# Editing a nanobody against an acyl carrier protein

Target, an acyl carrier protein from Actinomycetes: MTTTYGRLVEILARLHDAPADRIRPEATFAELDVDSLTMVEISIRIERDLGVTVADDELRSDLTLAATAVLIEAGLAARPRPLP

Starting nanobody: DVQLVESGGGLVQAGGSLRLSCAASGFTFSDYYMYWGRQAPGKGREWVSGIDHDGGAAAYASSVKGRFTISRDNAKNTLYLQMNNLKPEDTALYYCVKLDVYDDEDTGGLGYTDYWGQGTQVTVSS

In silico complex, binder last:
């Protein structure tokens, strides 16, 4: 597991009640019964709590948690570098 | 030393295909998410695609979804980008990228250190 994946699961667990043994990298948000309102809340928390500008227009419920972690890291790398 | 060496670029007509490779050394390749980035002439660097450490999950920039496929072979320490239906706007220097991501205690968010190769040029003619 990466640091990013761990932070995503932390956000998910605060917003959605699912058994811990169902929260796996290969699980999709849809398989975990995450509804559309909660998907919006997760997107907002990713931007606010992790400091990552989302590159895609939206998180989709058919994404796996692992694929979402990849998206977050891509958005992190897109941030402007500090100038000297 | 982290080393990332890209290859497979070239000149191709619009609608054509190329396969990029990145040979990685100096770190345990299978422990890291890996990325492709690109930089068009006179523009900033842009994220293209990423893949998790075992190749089970991938993500793509909207401009390349459905046309590009990222993959990896951990036994060969190699990252790939299959590029199909190429367009002139895909013309860029393509980079293999490694991110070391950490919790940034100063912001409460994520910080990172990045490593970029020298890049391989892709030129798509109309």
């Amino acid at each position: 597991m990466t640091t990013t994946y761990g932070r995503l699961v932390e956000i998910l667990a605060r917003l959605h009640d699912a058994p811990a043994d169902r929260i796996r990298p290969e699980a999709t948000f849809a398989e975990l019964d995450v509804d559309s309102l909660t998907m919006v809340e997760i997107s907002i928390r990713i931007e606010r709590d992790l400091g990552v500008t989302v590159a895609d227009d939206e998180l989709r419920s058919d994404l796996t948690l692992a694929a979402t972690a990849v998206l977050i890291e891509a958005g992190l790398a897109a941030r402007p570098r500090p100038l000297p | 030393d982290v080393q990332l060496v890209e290859s497979g670029g070239g000149l191709v007509q619009a609608g054509g295909s190329l396969r990029l490779s990145c040979a990685a050394s100096g770190f345990t390749f299978s422990d890291y998410y890996m990325y492709w980035g690109r930089q068009a002439p006179g523009k900033g660097r842009e994220w293209v695609s990423g893949i998790d450490h075992d190749g089970g999950a991938a993500a793509y920039a909207s401009s390349v979804k459905g046309r590009f496929t990222i993959s990896r072979d951990n036994a060969k320490n190699t990252l790939y980008l299959q590029m199909n239906n190429l367009k002139p706007e895909d013309t860029a220097l393509y980079y293999c990228v490694k991110l070391d991501v950490y919790d940034d205690e100063d912001t409460g968010g994520l910080g990172y250190t990045d490593y970029w190769g020298q890049g391989t040029q892709v030129t798509v003619s109309s």

The site centred on the target's A66–A78 helix, flanked by T2–R7, R48–G51 and a tail bearing R79 and R81. The nanobody's CDR1 and CDR2 lay against that helix, while CDR3 reached across to the target's R7, L50 and R81. Numbering runs sequentially along each chain, without an antibody scheme.

Every structure and binding outcome here came from computation, not measurement. Each round edited the current lead, initially the starting nanobody, and was compared with it.

## Round 1: L110Y + G111W

Our model estimated that L110Y + G111W greatly diminished binding. In CDR3, L110 had nestled against the target's T4, L50 and L76 and shared a backbone hydrogen bond with L50, while G111 grazed L76. The variant had no reliable pose; two adjacent aromatics may have crowded this spot.

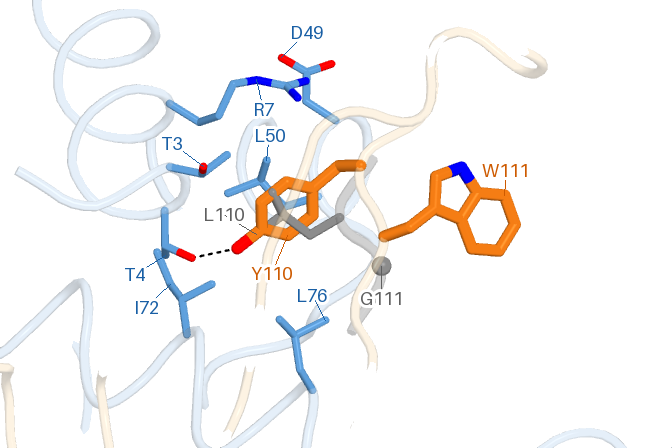
L110Y + G111W near the target's T4, L50 and L76, with old side chains gray, new ones orange and target residues blue. Dashes in these pictures mark polar contacts in a single prediction; the text counts only contacts that most of the models share.

## Round 2: D52L + V101L + G111V

D52L + V101L + G111V probably made a far worse binder. CDR2's D52 had skimmed the target's A66 and V70, and CDR3's V101 had rested on E73 and L76. The edits added hydrophobic bulk, but without a credible complex none could be singled out.

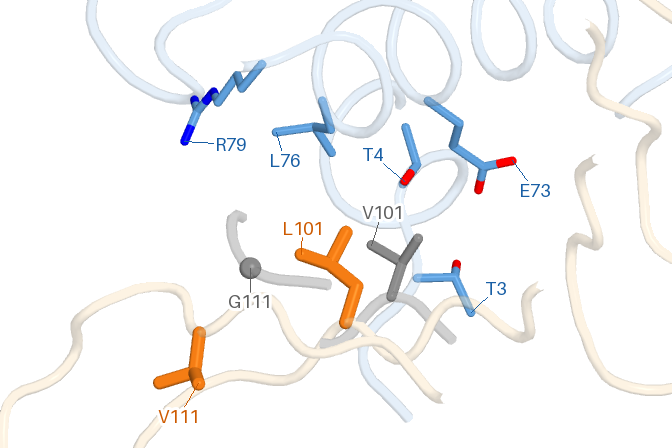
V101L + G111V beside the target's E73 and L76.

## Round 3: Y102R + Y112F + D114H

The Y102R + Y112F + D114H variant showed sharply reduced predicted binding. In CDR3, Y102 had brushed the target's T3, Y112 had covered L76 and A77, and D114 had formed a salt bridge with R81. No dependable pose emerged. Trading an acid for histidine and adding arginine may have been unfavorable near the target's arginines.

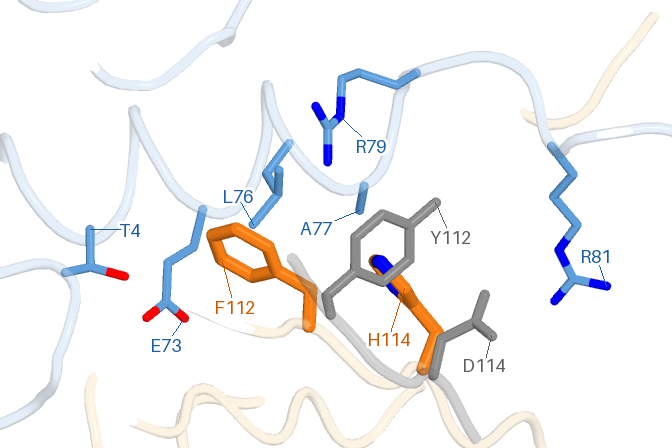
Y112F + D114H, overlaid on the lead's pose, near the target's L76, A77 and R81.

## Round 4: A57L + Y102N + G108Y

For A57L + Y102N + G108Y, the prediction was a major setback. CDR2's A57 had sat against the target's A66 and A67, and the backbone of CDR3's G108 had hydrogen-bonded to R7. The variant could not be placed confidently. Replacing glycine restricts the backbone, which may have disturbed that bond.

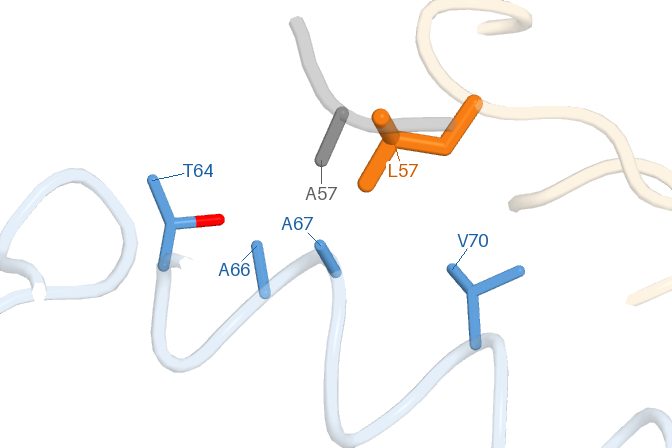
A57L facing the target's A66 and A67.

## Round 5: L99M + G111T

Under L99M + G111T, the interface was predicted to become stronger. CDR3 position 99 shifted from the target's E73 and A77 to L76 and A77, a more hydrophobic pair that plausibly suited flexible methionine. T111 only grazed R79. Both edits entered the lead, their separate contributions unknown.

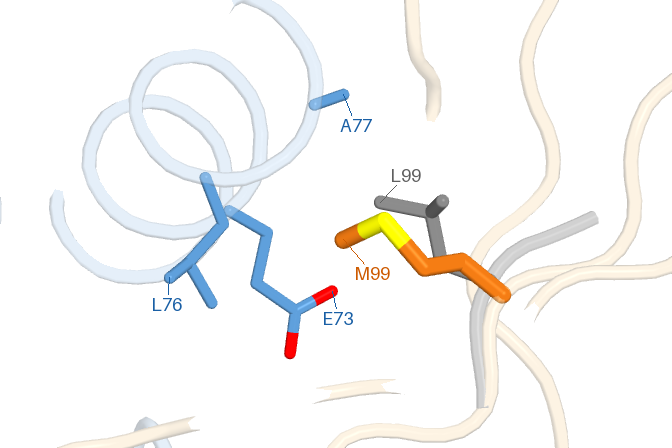
L99M among the target's E73, L76 and A77.

## Round 6: A57I + Y102S + G108E

With A57I + Y102S + G108E in place, modelled binding was far weaker than the current lead's, and the pose was unreliable. The same positions had changed in round 4. An acid near the target's R7 brought no rescue, though branching at 57 or losing the tyrosine could equally have been responsible.

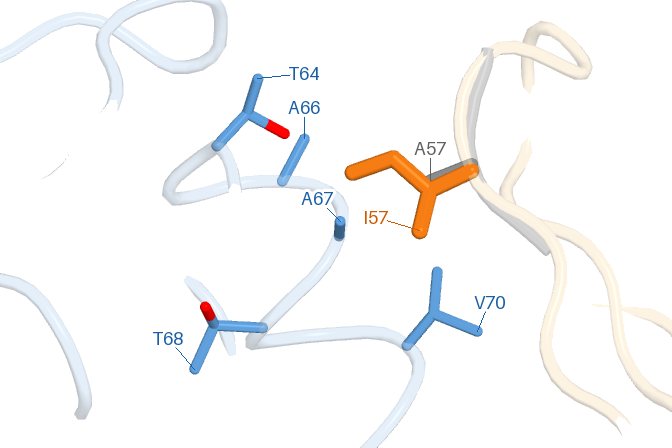
A57I, overlaid on the lead's pose, by the target's A66 and A67.

## Round 7: A57L + L110P + Y112R

Our model estimated that A57L + L110P + Y112R severely weakened binding. It found no convincing pose. Proline lacks the amide hydrogen that L110 may have donated to the target's L50, and arginine replaced a tyrosine lying against the target's positively charged R81. Either could have hurt, as could leucine at 57.

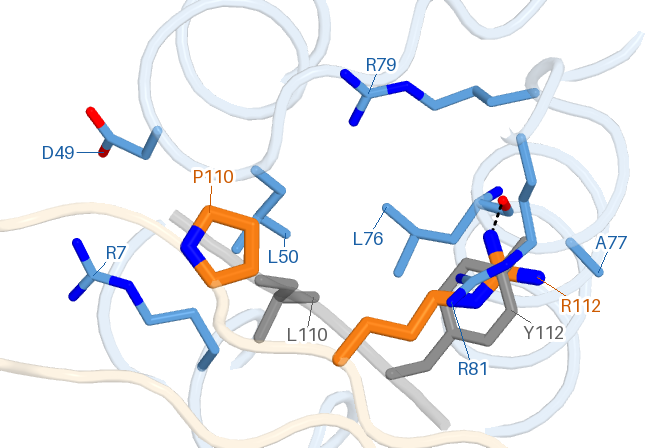
L110P + Y112R near the target's L50, L76 and R81.

## Round 8: D52S + L110W

D52S + L110W was expected to bind far worse and gave no trustworthy complex. D52 had been resting on the target's V70. Serine offered less surface there, while tryptophan may have overfilled leucine's place among T4, L50 and L76.

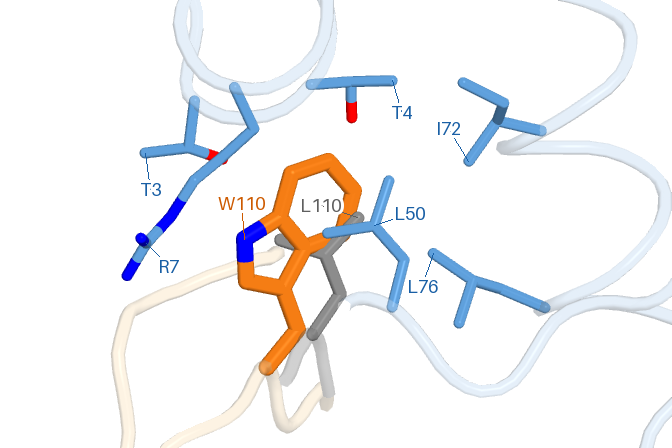
L110W amid the target's T4, L50 and L76.

## Round 9: A59P + D114E

The A59P + D114E variant showed reduced binding in the model. CDR2's P59 added the target's V70 to alanine's contact with L71, and E114 kept the R81 salt bridge. These local contacts did not explain the decline, though the binder's L110 lost touch with the target's T4.

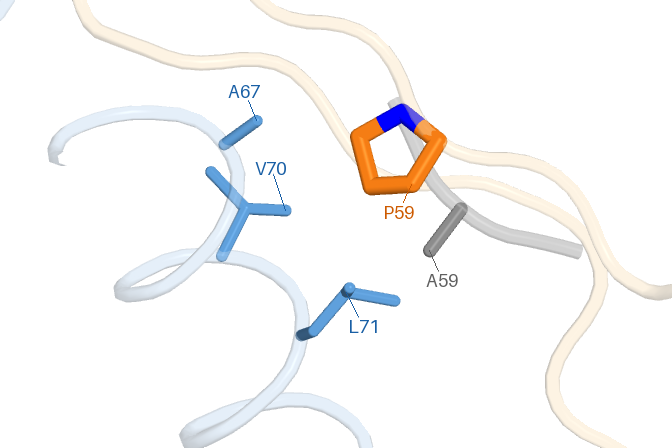
A59P next to the target's V70 and L71.

## Round 10: Y33R + D52E

Y33R + D52E came out as a neutral change in predicted binding. In CDR1, R33 kept tyrosine's contacts with the target's V70 and E73 and added a salt bridge to E73, while E52 stayed on V70. A new charge pair may only repay the cost of shedding water. Neither edit was kept.

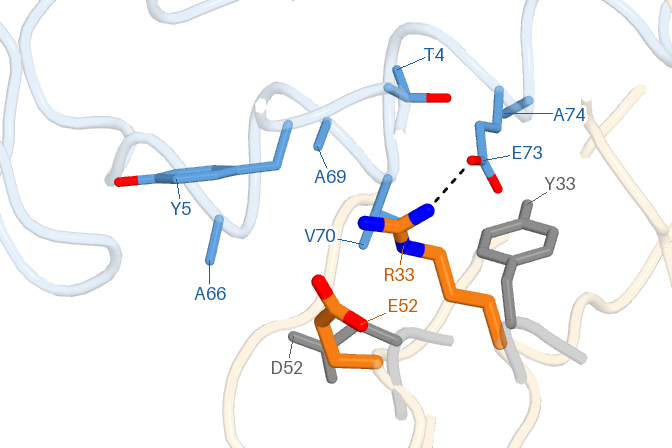
Y33R + D52E by the target's V70 and E73.

## Round 11: D52W + G109L + Y112D

Under D52W + G109L + Y112D, the computed interface grew stronger. Where aspartate had rested on V70 alone, W52 spread across the target's T2, Y5, A66, A69 and V70, a largely nonpolar patch suited to a broad ring. CDR3's L109 lay against D49, L50 and G51, which glycine had scarcely engaged. D112 exchanged tyrosine's packing for a salt bridge with R81. All three were carried forward and shared the credit.

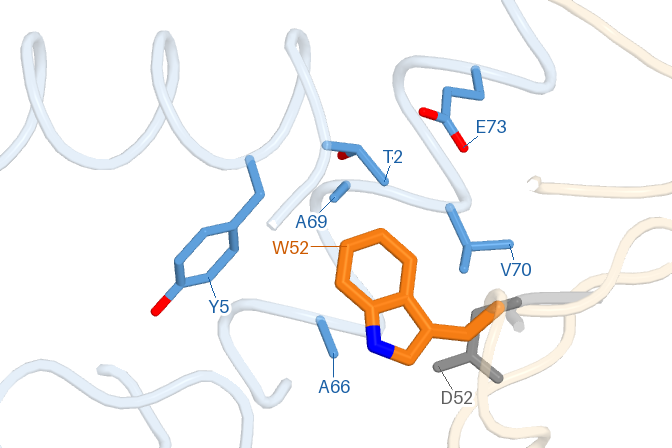
D52W against the target's T2, Y5, A66, A69 and V70.

## Round 12: L109I + D112I

With L109I + D112I in place, predicted binding was weaker than the current lead's. I109 left the target's D49–G51, and I112 traded the R81 salt bridge for packing against L76 and R81. The binder's L110 also lost its T4 contact and its hydrogen bond to L50. Isoleucine's branch near the backbone may have reshaped the loop.

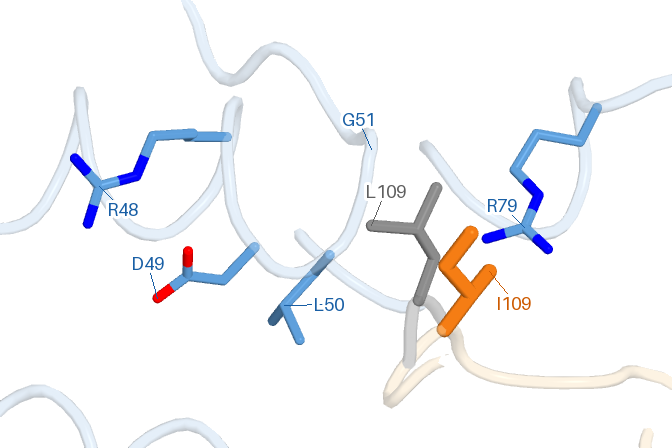
L109I near the target's D49, L50, G51 and R79.

## Round 13: M99L + D114A

Our model estimated that M99L + D114A diminished binding. Leucine only brushed the target's L76 and A77, where methionine had lain snugly, and alanine could not keep the R81 salt bridge. Either loss could account for the result.

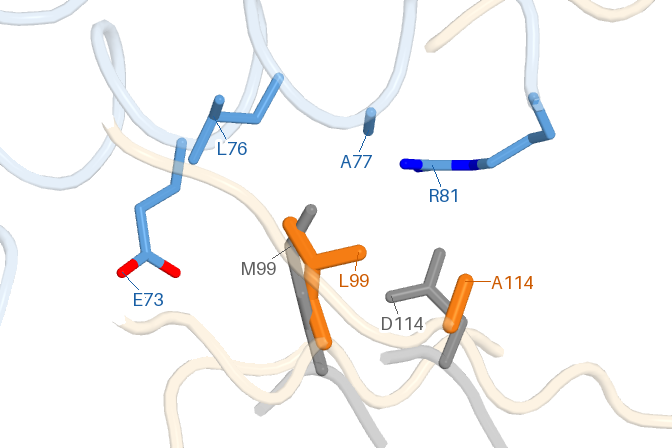
M99L + D114A near the target's L76, A77 and R81.

## Round 14: A57P + D112N

A57P + D112N probably made a better binder. P57 kept the target's A66 and A67 and added V70; its compact ring may have suited this flat surface and steadied CDR2. N112 gave up the R81 salt bridge, which was evidently dispensable in this pairing. Elsewhere, the binder's framework W47 gained contact with the target's A78. Both edits joined the lead.

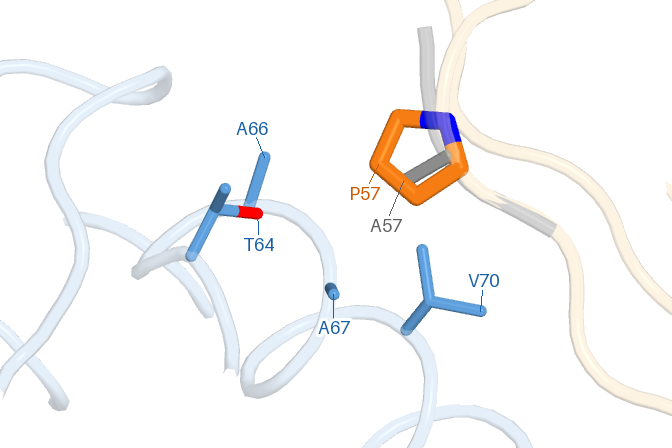
A57P against the target's A66, A67 and V70.

## Round 15: W52E + M99I

The W52E + M99I variant showed greatly reduced predicted binding and no reliable pose. It replaced the ring over the target's Y5, A66, A69 and V70, and the methionine on E73, L76 and A77. Glutamate at 52 had been tolerated in round 10, casting some suspicion on isoleucine, although the background differed.

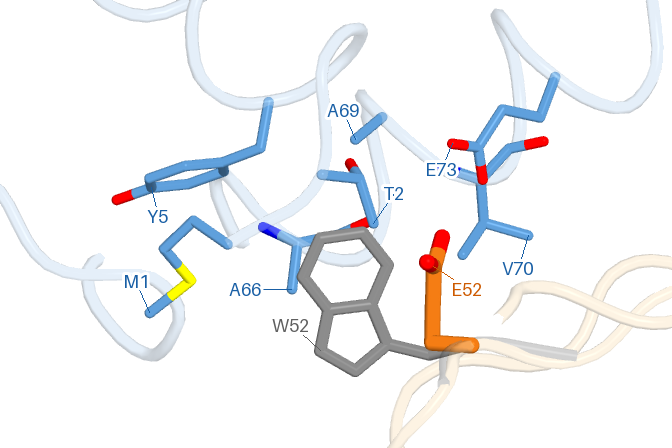
W52E, overlaid on the lead's pose, near the target's Y5, A66, A69 and V70.

## Round 16: Y33D + P57E + L110F

Y33D + P57E + L110F was a large predicted setback. D33 put a negative charge beside the target's E73, probably repelling it. E57 hydrogen-bonded to T64 but left A67 and V70. F110 kept leucine's contacts and added R7 and I72, yet the binder's V101 lost its backbone hydrogen bond to T3. Extra contacts did not guarantee a better design.

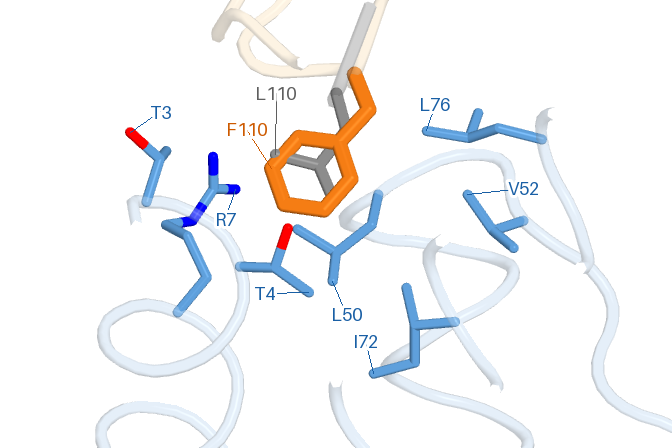
L110F among the target's T4, R7, L50, I72 and L76.

## Round 17: W52D + T111G

Under W52D + T111G, the modelled interface became neither stronger nor weaker. D52 retained only the target's V70 and sat near the like-charged E73, while G111 grazed R79 as threonine had. The contacts did not explain this tolerance, which cautioned against crediting W52 or T111 for earlier gains. The lead stayed unchanged.

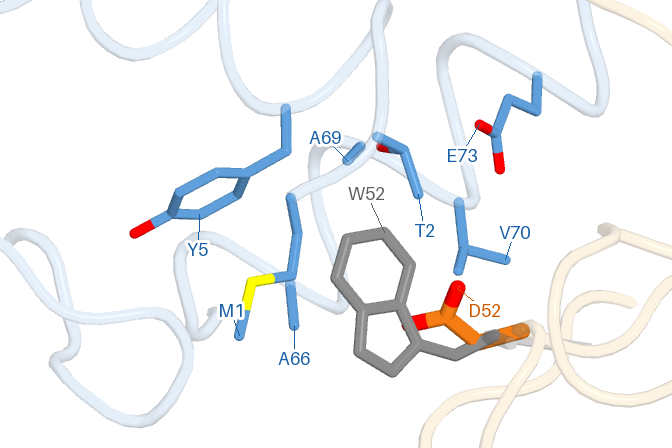
W52D near the target's Y5, V70 and E73.

## The final design

The best design came from round 14 and was predicted to bind far better than the start, with a confident pose. It carried D52W + A57P + L99M + G109L + G111T + Y112N.

Final sequence: DVQLVESGGGLVQAGGSLRLSCAASGFTFSDYYMYWGRQAPGKGREWVSGIWHDGGPAAYASSVKGRFTISRDNAKNTLYLQMNNLKPEDTALYYCVKMDVYDDEDTGLLTNTDYWGQGTQVTVSS

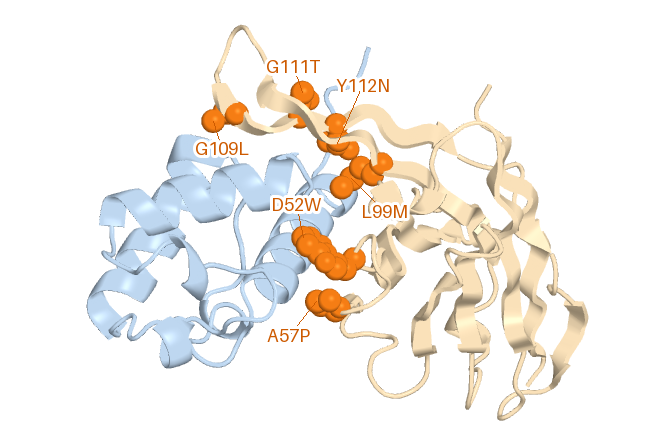
The final complex, with the target pale blue, the binder pale orange and side chains that differ from the start as orange spheres.

## What this target wants

The predictions favored nonpolar cover along the target's A66–A78 helix: compact P57 on A66, A67 and V70, flexible M99 on L76 and A77, and aromatic W47 on A74, A77 and A78. Tryptophan fitted at binder position 52, but was not essential.

In CDR3, they favored leucines at 109 and 110, covering the target's D49–G51, T4 and L76. Every improved design kept an acidic D103 opposite R7, along with V101 and G108, whose backbones hydrogen-bonded to T3 and R7 in the final model.

The predictions argued against aromatics or proline at binder position 110, long or branched side chains at 57, an acid at 33, isoleucine at 99 or 109, and replacing Y102, G108 or D114. Because edits always came in groups, each of these warnings remains an inference.